# Minibinder mutations against a Geodermatophilaceae dirigent-like protein

Target, a dirigent-like protein from Geodermatophilaceae: MRRIAVLSACVLAGGLLGPSTALASQEGGDHDYRWIGVEDQFAIVLPNGETFTEDEEPTAGEEEAPPIGTRLFVSEVLYETEDGRTRGGEVGRIHVECTFQAVALNVLCDIAFVLDDGSQLHGTAAIDFSTQGTTEPLQVDIAVTGGTNDFFGATGEVSRLDISPTGGENAETVALYETNLVLAHEK

Starting binder: DEEAIYILKQKANQYRLLPFKSEEYLREKLEYYKKELGADDPDAKYFEKRVNKILELRKEKRQ

Modelled complex:
């Protein structure tokens, strides 16, 4: 029920969540942020240098998984959000690079949140696409590796939940980011 | 059940790995989405458009 309510409340949210029940987000302190990321750039680069964004035939063809060393590049526009559903003001970007590993469908990712004020938050994650996001929306915990300016000395995690809407070709790729940070001044 | 339908529709829109899948897999998945969502469902239609595009590009490149 709680996971269903989160997904329904994303759809609903304009409707999501309804009354204050099954909120997926953590209660925030002064340093807990919620952002919505909307993908606007995507590329896959194969080990042989072939690059494609979609609707292209890869040289590898009929493999179940991209070859070792294939890189996935994603960039998103970041927006503030108060309710985890509604986009507020644009505040920056995310850049993500994932590399496919020898174990099929497993990737290691580097993630940078780059805010318009120059602050950066950096992290890493491992994702196993063979098990994660297959029967539920993809949820990834990003280990914080550091930050600059407002994020100086940051440790902790960022949760990324796929909240992409449905509705065919015009549906955007959208994620909810929720931070759980410990900043240098709190140590 | 509504969450299961939402997840199925969301997965039909996932397209990052489709170019790596065999024609057999693509056609089987297309039939599955048509059956579960209905042939007129916008997400199933979009999946069909993507499958057809991939297969057309493969045919053109091999000729």

Every structure and binding effect described here is a computational prediction, not a measurement.

## Trial 1: aspartate 43 to tryptophan

Q: How does mutating aspartate 43 to tryptophan affect the binder's predicted affinity?

A: It falls sharply, so the starting design remains the current lead. In binder helix 3, Asp43 rests against target Thr166 and Gly167 and hydrogen-bonds to the backbone of Gly167 and Gly168. With tryptophan, no reliable bound arrangement emerges. A small carboxylate probably suits this glycine-rich loop better than a bulky ring.

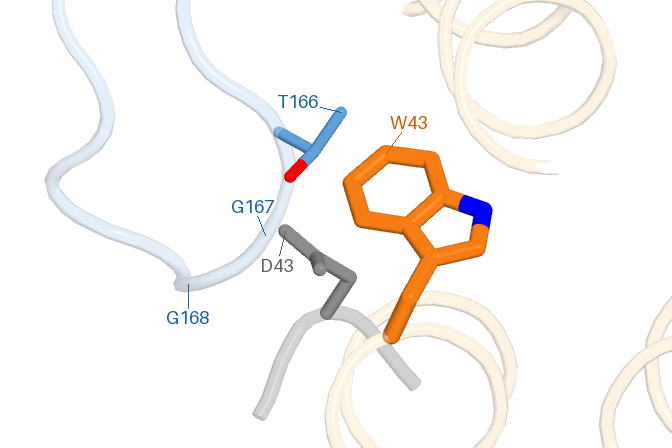
Aspartate 43 to tryptophan beside target Thr166, Gly167 and Gly168, with the old side chain gray, the new one orange and target residues blue. In every panel, a dashed line is a polar contact in that particular model; the text goes by what most predictions agree on, which may be fewer bonds.

## Trial 2: leucine 17 to phenylalanine

Q: Does this binder loop mutation strengthen or weaken the modelled complex?

A: It strengthens it, and the variant becomes the current lead. Leu17 touches target Pro66 and Phe100. Phe17 keeps both and also reaches Ile44, Leu105 and Phe129, suggesting that the larger ring fills this hydrophobic patch more completely.

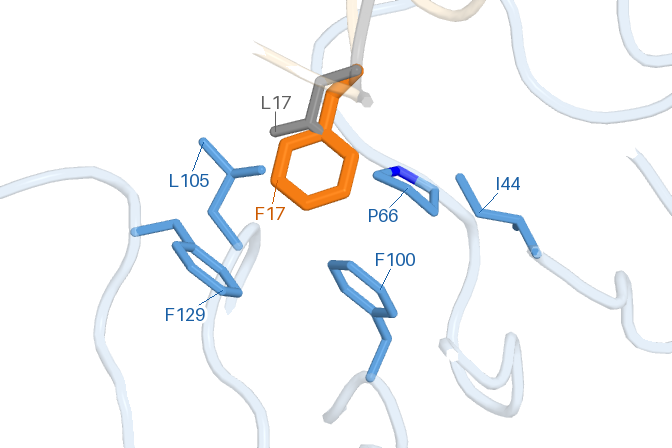
Leucine 17 to phenylalanine among target Ile44, Pro66, Phe100, Leu105 and Phe129.

## Trial 3: tyrosine 6 to phenylalanine

Q: Does this mutation in binder helix 1 do anything to predicted binding?

A: Yes, it weakens it, so Tyr6 stays. Tyrosine hydrogen-bonds to the backbone of target Ser164 and lies against Thr166. Lacking the hydroxyl, Phe6 only grazes Thr166. The binder shifts, and its Gln10 loses a hydrogen bond to target Asp162. The hydroxyl seems to help position the ring.

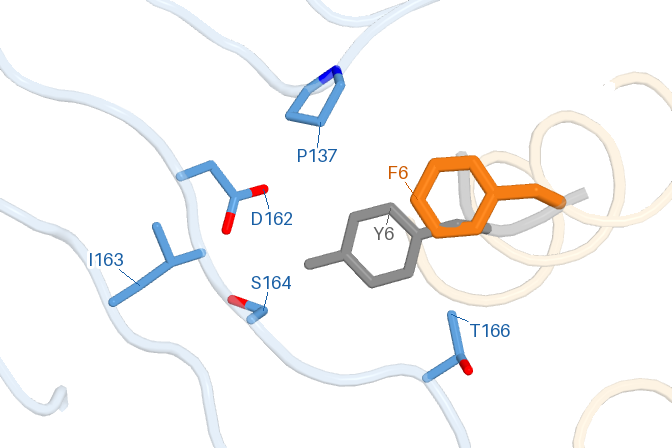
Tyrosine 6 to phenylalanine near target Asp162, Ser164 and Thr166.

## Trial 4: tyrosine 15 to phenylalanine, proline 42 to glutamate

Q: What effect does this pair have on computed affinity?

A: Affinity increases, and both mutations enter the current lead. Loop residue Tyr15 brushes target Leu105, whereas Phe15 has no lasting contact. In helix 3, proline and glutamate at 42 both touch target Gly167. These contacts do not explain the gain. Elsewhere, binder Lys11 and Gln14 gain backbone partners in target Glu136 and Glu172, but neither mutation can be credited alone.

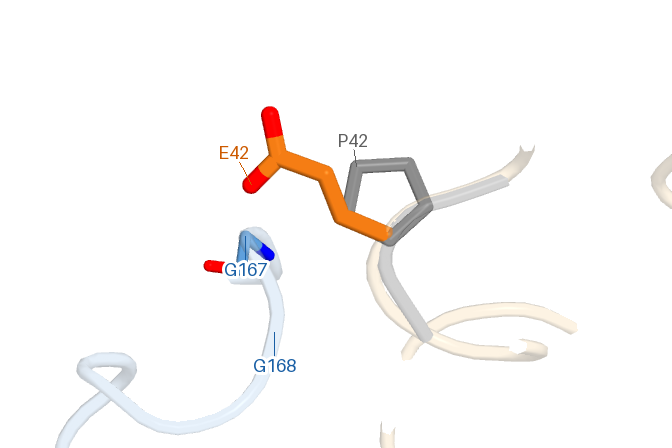
Proline 42 to glutamate beside target Gly167 and Gly168.

## Trial 5: serine 22 to glycine

Q: Is the modelled complex stronger or weaker with glycine at this binder loop position?

A: Much weaker, so Ser22 stays. Serine only skims target Glu62 and Glu64, and glycine skims Gly61 through Glu63. Farther away, binder Phe17 loses target Ile44, and the hydrogen bonds to Glu136 and Glu172 disappear. Serine may help shape the binder's loop, though its own contacts cannot account for the drop.

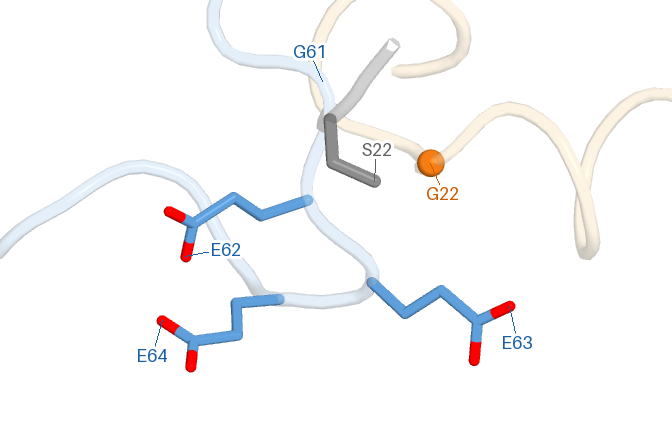
Serine 22 to glycine near target Gly61, Glu62, Glu63 and Glu64.

## Trial 6: leucine 18 to phenylalanine, serine 22 to aspartate

Q: Do these two loop mutations change predicted binding at all?

A: Yes, they weaken it greatly and are discarded. Leu18 grazes target Asp55, while Phe18 finds no steady partner. Asp22 sits more closely against target Glu62 than serine does, bringing like charges together. Binder Phe17 also loses target Ile44 and Pro66. Repulsion or an altered loop shape could contribute, but the mutations' effects cannot be separated.

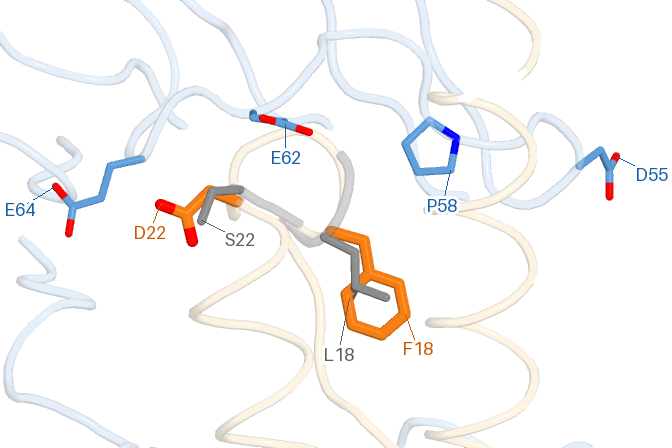
Serine 22 to aspartate and leucine 18 to phenylalanine near target Asp55, Pro58, Glu62 and Glu64.

## Trial 7: leucine 18 to serine, phenylalanine 20 to tryptophan

Q: How is computed affinity affected by this pair of loop mutations?

A: It decreases, and the current lead stands. Ser18 gives up leucine's faint contact with target Asp55. Phe20 nestles among target Ile44, Leu46, Pro58, Ala65 and Pro66. Trp20 loses Leu46 and spreads toward Ala60, Glu63 and Glu64, and the binder shifts. The larger ring may fit less well, although Ser18 could share responsibility.

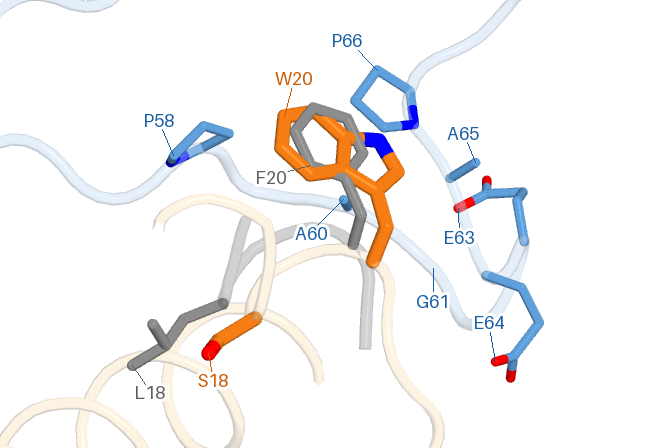
Phenylalanine 20 to tryptophan and leucine 18 to serine near target Pro58, Ala60, Glu63 and Pro66.

## Trial 8: glutamine 14 to tyrosine

Q: Does this helix 1 mutation strengthen or weaken the predicted complex?

A: It weakens it severely, so Gln14 stays. Glutamine touches target Ser164 and hydrogen-bonds to Thr173 and the Glu172 backbone. Tyrosine adds contacts with Ala171 and the Pro165 backbone but loses the bond to Thr173. Binder Lys11 and Phe17 also lose target Glu136 and Ile44, respectively. The ring's bulk may disturb the surrounding fit.

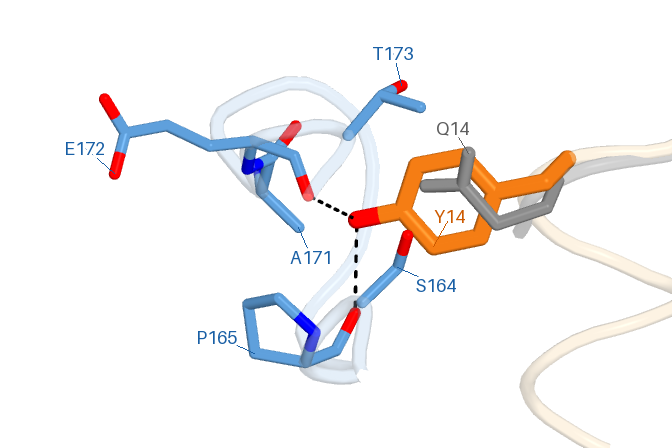
Glutamine 14 to tyrosine among target Ser164, Pro165, Ala171, Glu172 and Thr173.

## Trial 9: isoleucine 7 to histidine, asparagine 13 to glutamine

Q: Do these helix 1 mutations make any difference to modelled binding?

A: Yes, they weaken it, and neither is kept. Ile7 lies on target Glu136 and Pro137, whereas His7 touches Thr135 and Pro137. Asn13 hydrogen-bonds to the backbone of target Gly168, while the longer Gln13 bonds to that of Pro165. Either the more polar residue at 7 or the relocated bond might be responsible.

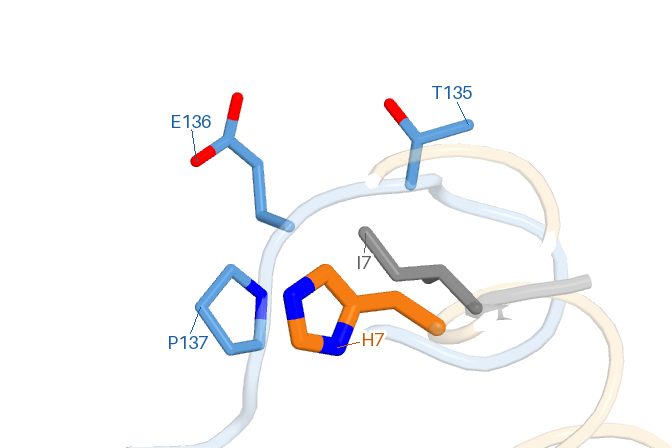
Isoleucine 7 to histidine beside target Thr135, Glu136 and Pro137.

## Trial 10: isoleucine 7 to alanine, leucine 18 to aspartate, phenylalanine 20 to methionine, aspartate 43 to glutamine

Q: What do these mutations together do to predicted affinity?

A: It drops steeply, and all are discarded. No dependable binding arrangement is found. The mutations trim the side chain lying on target Pro137, add negative charge near target Asp55, remove the ring beside target Leu46 and replace the carboxylate that bonds to target Gly167 and Gly168. Any of these could matter.

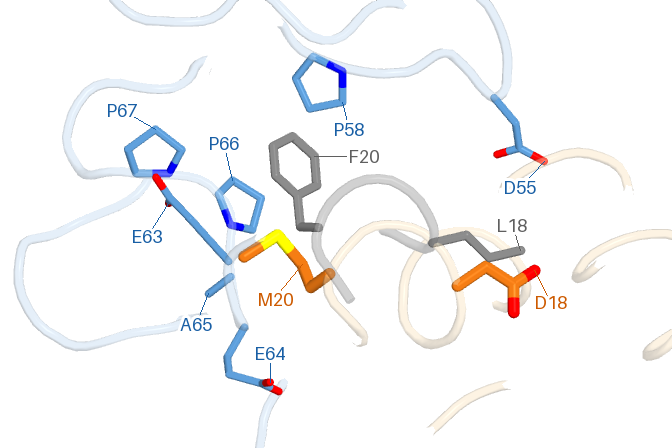
Phenylalanine 20 to methionine and leucine 18 to aspartate, overlaid on the earlier design's pose near target Asp55, Pro58 and Pro66.

## Trial 11: lysine 11 to asparagine, proline 19 to glycine, lysine 21 to methionine, glutamate 42 to proline

Q: Does this combination strengthen or weaken the computed complex?

A: It strengthens it and becomes the current lead. In helix 1, Lys11 bonds to the backbone of target Gly133 and Glu136. The shorter Asn11 bonds to that of Thr134 and Glu136 and touches Gln132. Binder Ala4, Ile7 and Leu8 now meet target Thr135.

In the loop, Gly19 trades proline's contacts with target Asp55 and Glu56 for a backbone hydrogen bond to Gly61. Met21 still touches target Glu64, but bonds to the backbone of Glu62 instead of Glu63 and Glu64. The restored Pro42 still touches target Gly167. A closer-seated helix and a more flexible loop may help, but no single mutation is isolated.

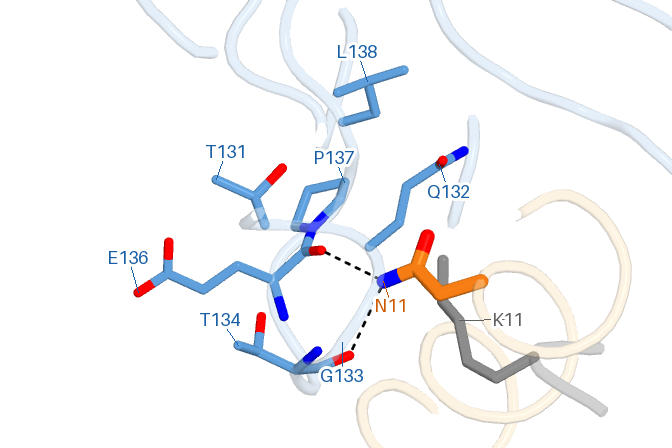
Lysine 11 to asparagine near target Gln132, Gly133, Thr134 and Glu136.

## Trial 12: arginine 16 to tyrosine

Q: Does this loop mutation alter predicted binding at all?

A: Yes, it weakens it, so Arg16 stays. Arginine forms a salt bridge with target Glu39 and lies against Phe42. Tyrosine keeps Phe42 and adds Leu72, but offers Glu39 only a hydrogen bond. The charge pairing is probably worth more than the extra packing.

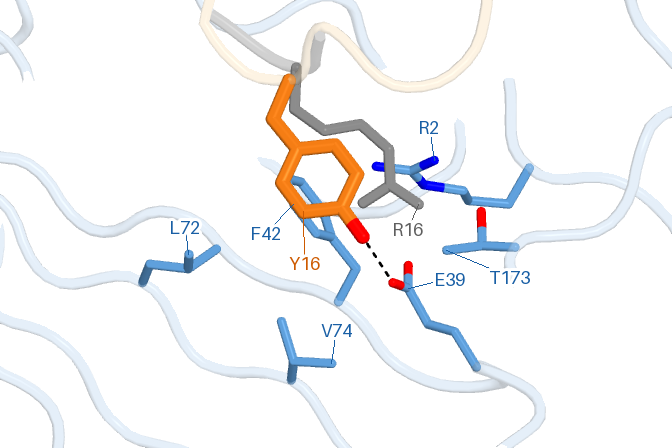
Arginine 16 to tyrosine near target Glu39, Phe42 and Leu72.

## Trial 13: lysine 49 to alanine, arginine 58 to valine

Q: How does modelled affinity respond to these helix 3 mutations?

A: It decreases, and both are dropped. Lys49 forms a salt bridge with target Glu169, and Arg58 rests against target Gly61 and Glu62. Neither replacement maintains a contact. Long, positive side chains likely suit these acidic loops, though their separate contributions are unknown.

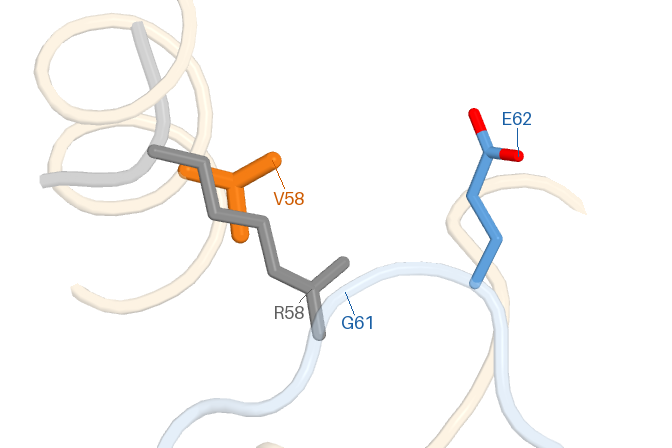
Arginine 58 to valine near target Gly61 and Glu62.

## Trial 14: tyrosine 6 to lysine, asparagine 13 to glutamine, phenylalanine 17 to tyrosine, phenylalanine 20 to leucine

Q: Does this set strengthen or weaken the predicted complex?

A: It does neither discernibly, and the current lead is retained. Lys6 loses tyrosine's hydrogen bond to target Ser164, while Gln13 turns a glancing contact with target Ala171 into a bond to its backbone. Tyr17 loses target Ile44 but bonds to the Phe129 backbone. Leu20 keeps target Leu46, Pro58 and Pro66 while losing others, including Ile44. Gains may offset losses, so none of these mutations is shown to be harmless alone.

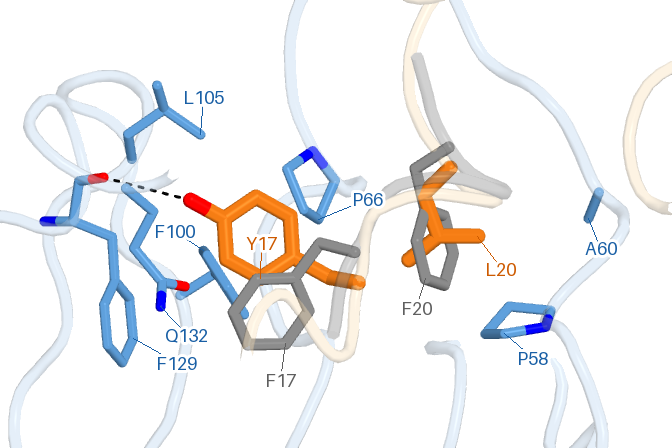
Phenylalanine 20 to leucine and phenylalanine 17 to tyrosine near target Pro58, Pro66, Phe100 and Phe129.

## Trial 15: lysine 9 to histidine

Q: Does this helix 1 mutation have any effect on computed binding?

A: Yes, it weakens it, so Lys9 stays. Both side chains touch target Thr166, which leaves the result unexplained locally. Binder Ala4 and Leu8 lose target Thr135, and binder Gln10 loses its bond to the Asp162 backbone, suggesting that the helix sits less well.

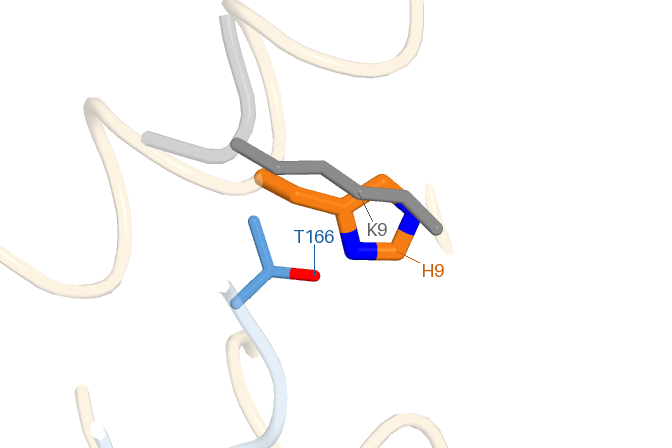
Lysine 9 to histidine beside target Thr166.

## The final design and the target's preferences

The best design comes from trial 11. It differs from the start at Asn11, Phe15, Phe17, Gly19 and Met21, and is predicted to bind far better, with a confidently modelled interface.

Final binder: DEEAIYILKQNANQFRFLGFMSEEYLREKLEYYKKELGADDPDAKYFEKRVNKILELRKEKRQ

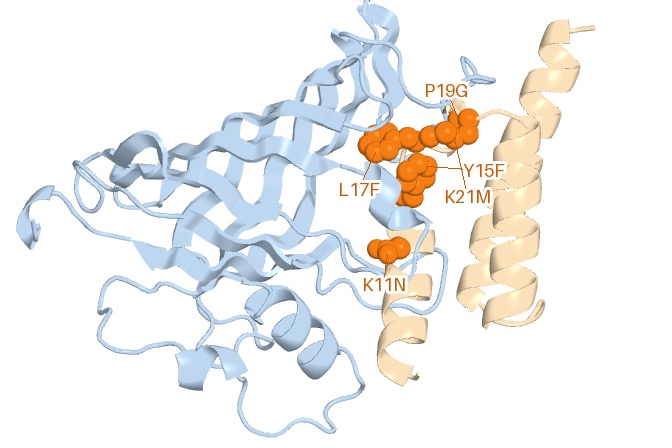
The final complex, with the target pale blue, the binder pale orange and side chains that differ from the start as orange spheres.

The predictions favor a hydrophobic centre in the binder's loop. Phe17 covers target Ile44, Pro66, Phe100, Leu105 and Phe129, while Phe20 meets Ile44, Leu46 and Pro58. Beside them, Ser22 fares better than either replacement tried.

Around this centre, they favor hydrogen-bonding side chains: binder Tyr6 for target Ser164, Gln14 for Thr173, and Asp43 for Gly167 and Gly168. Asn11, Gly19 and Met21 are supported only as part of a combination. Acidic target residues appear to suit long, positive partners, with binder Arg16 at Glu39, Lys49 at Glu169 and Arg58 near Glu62.

The predictions argue against bulky rings at binder positions 14 and 43, glycine at 22, histidine at 9, and removing only the Tyr6 hydroxyl. They also disfavor giving up those positive charges, even for extra packing.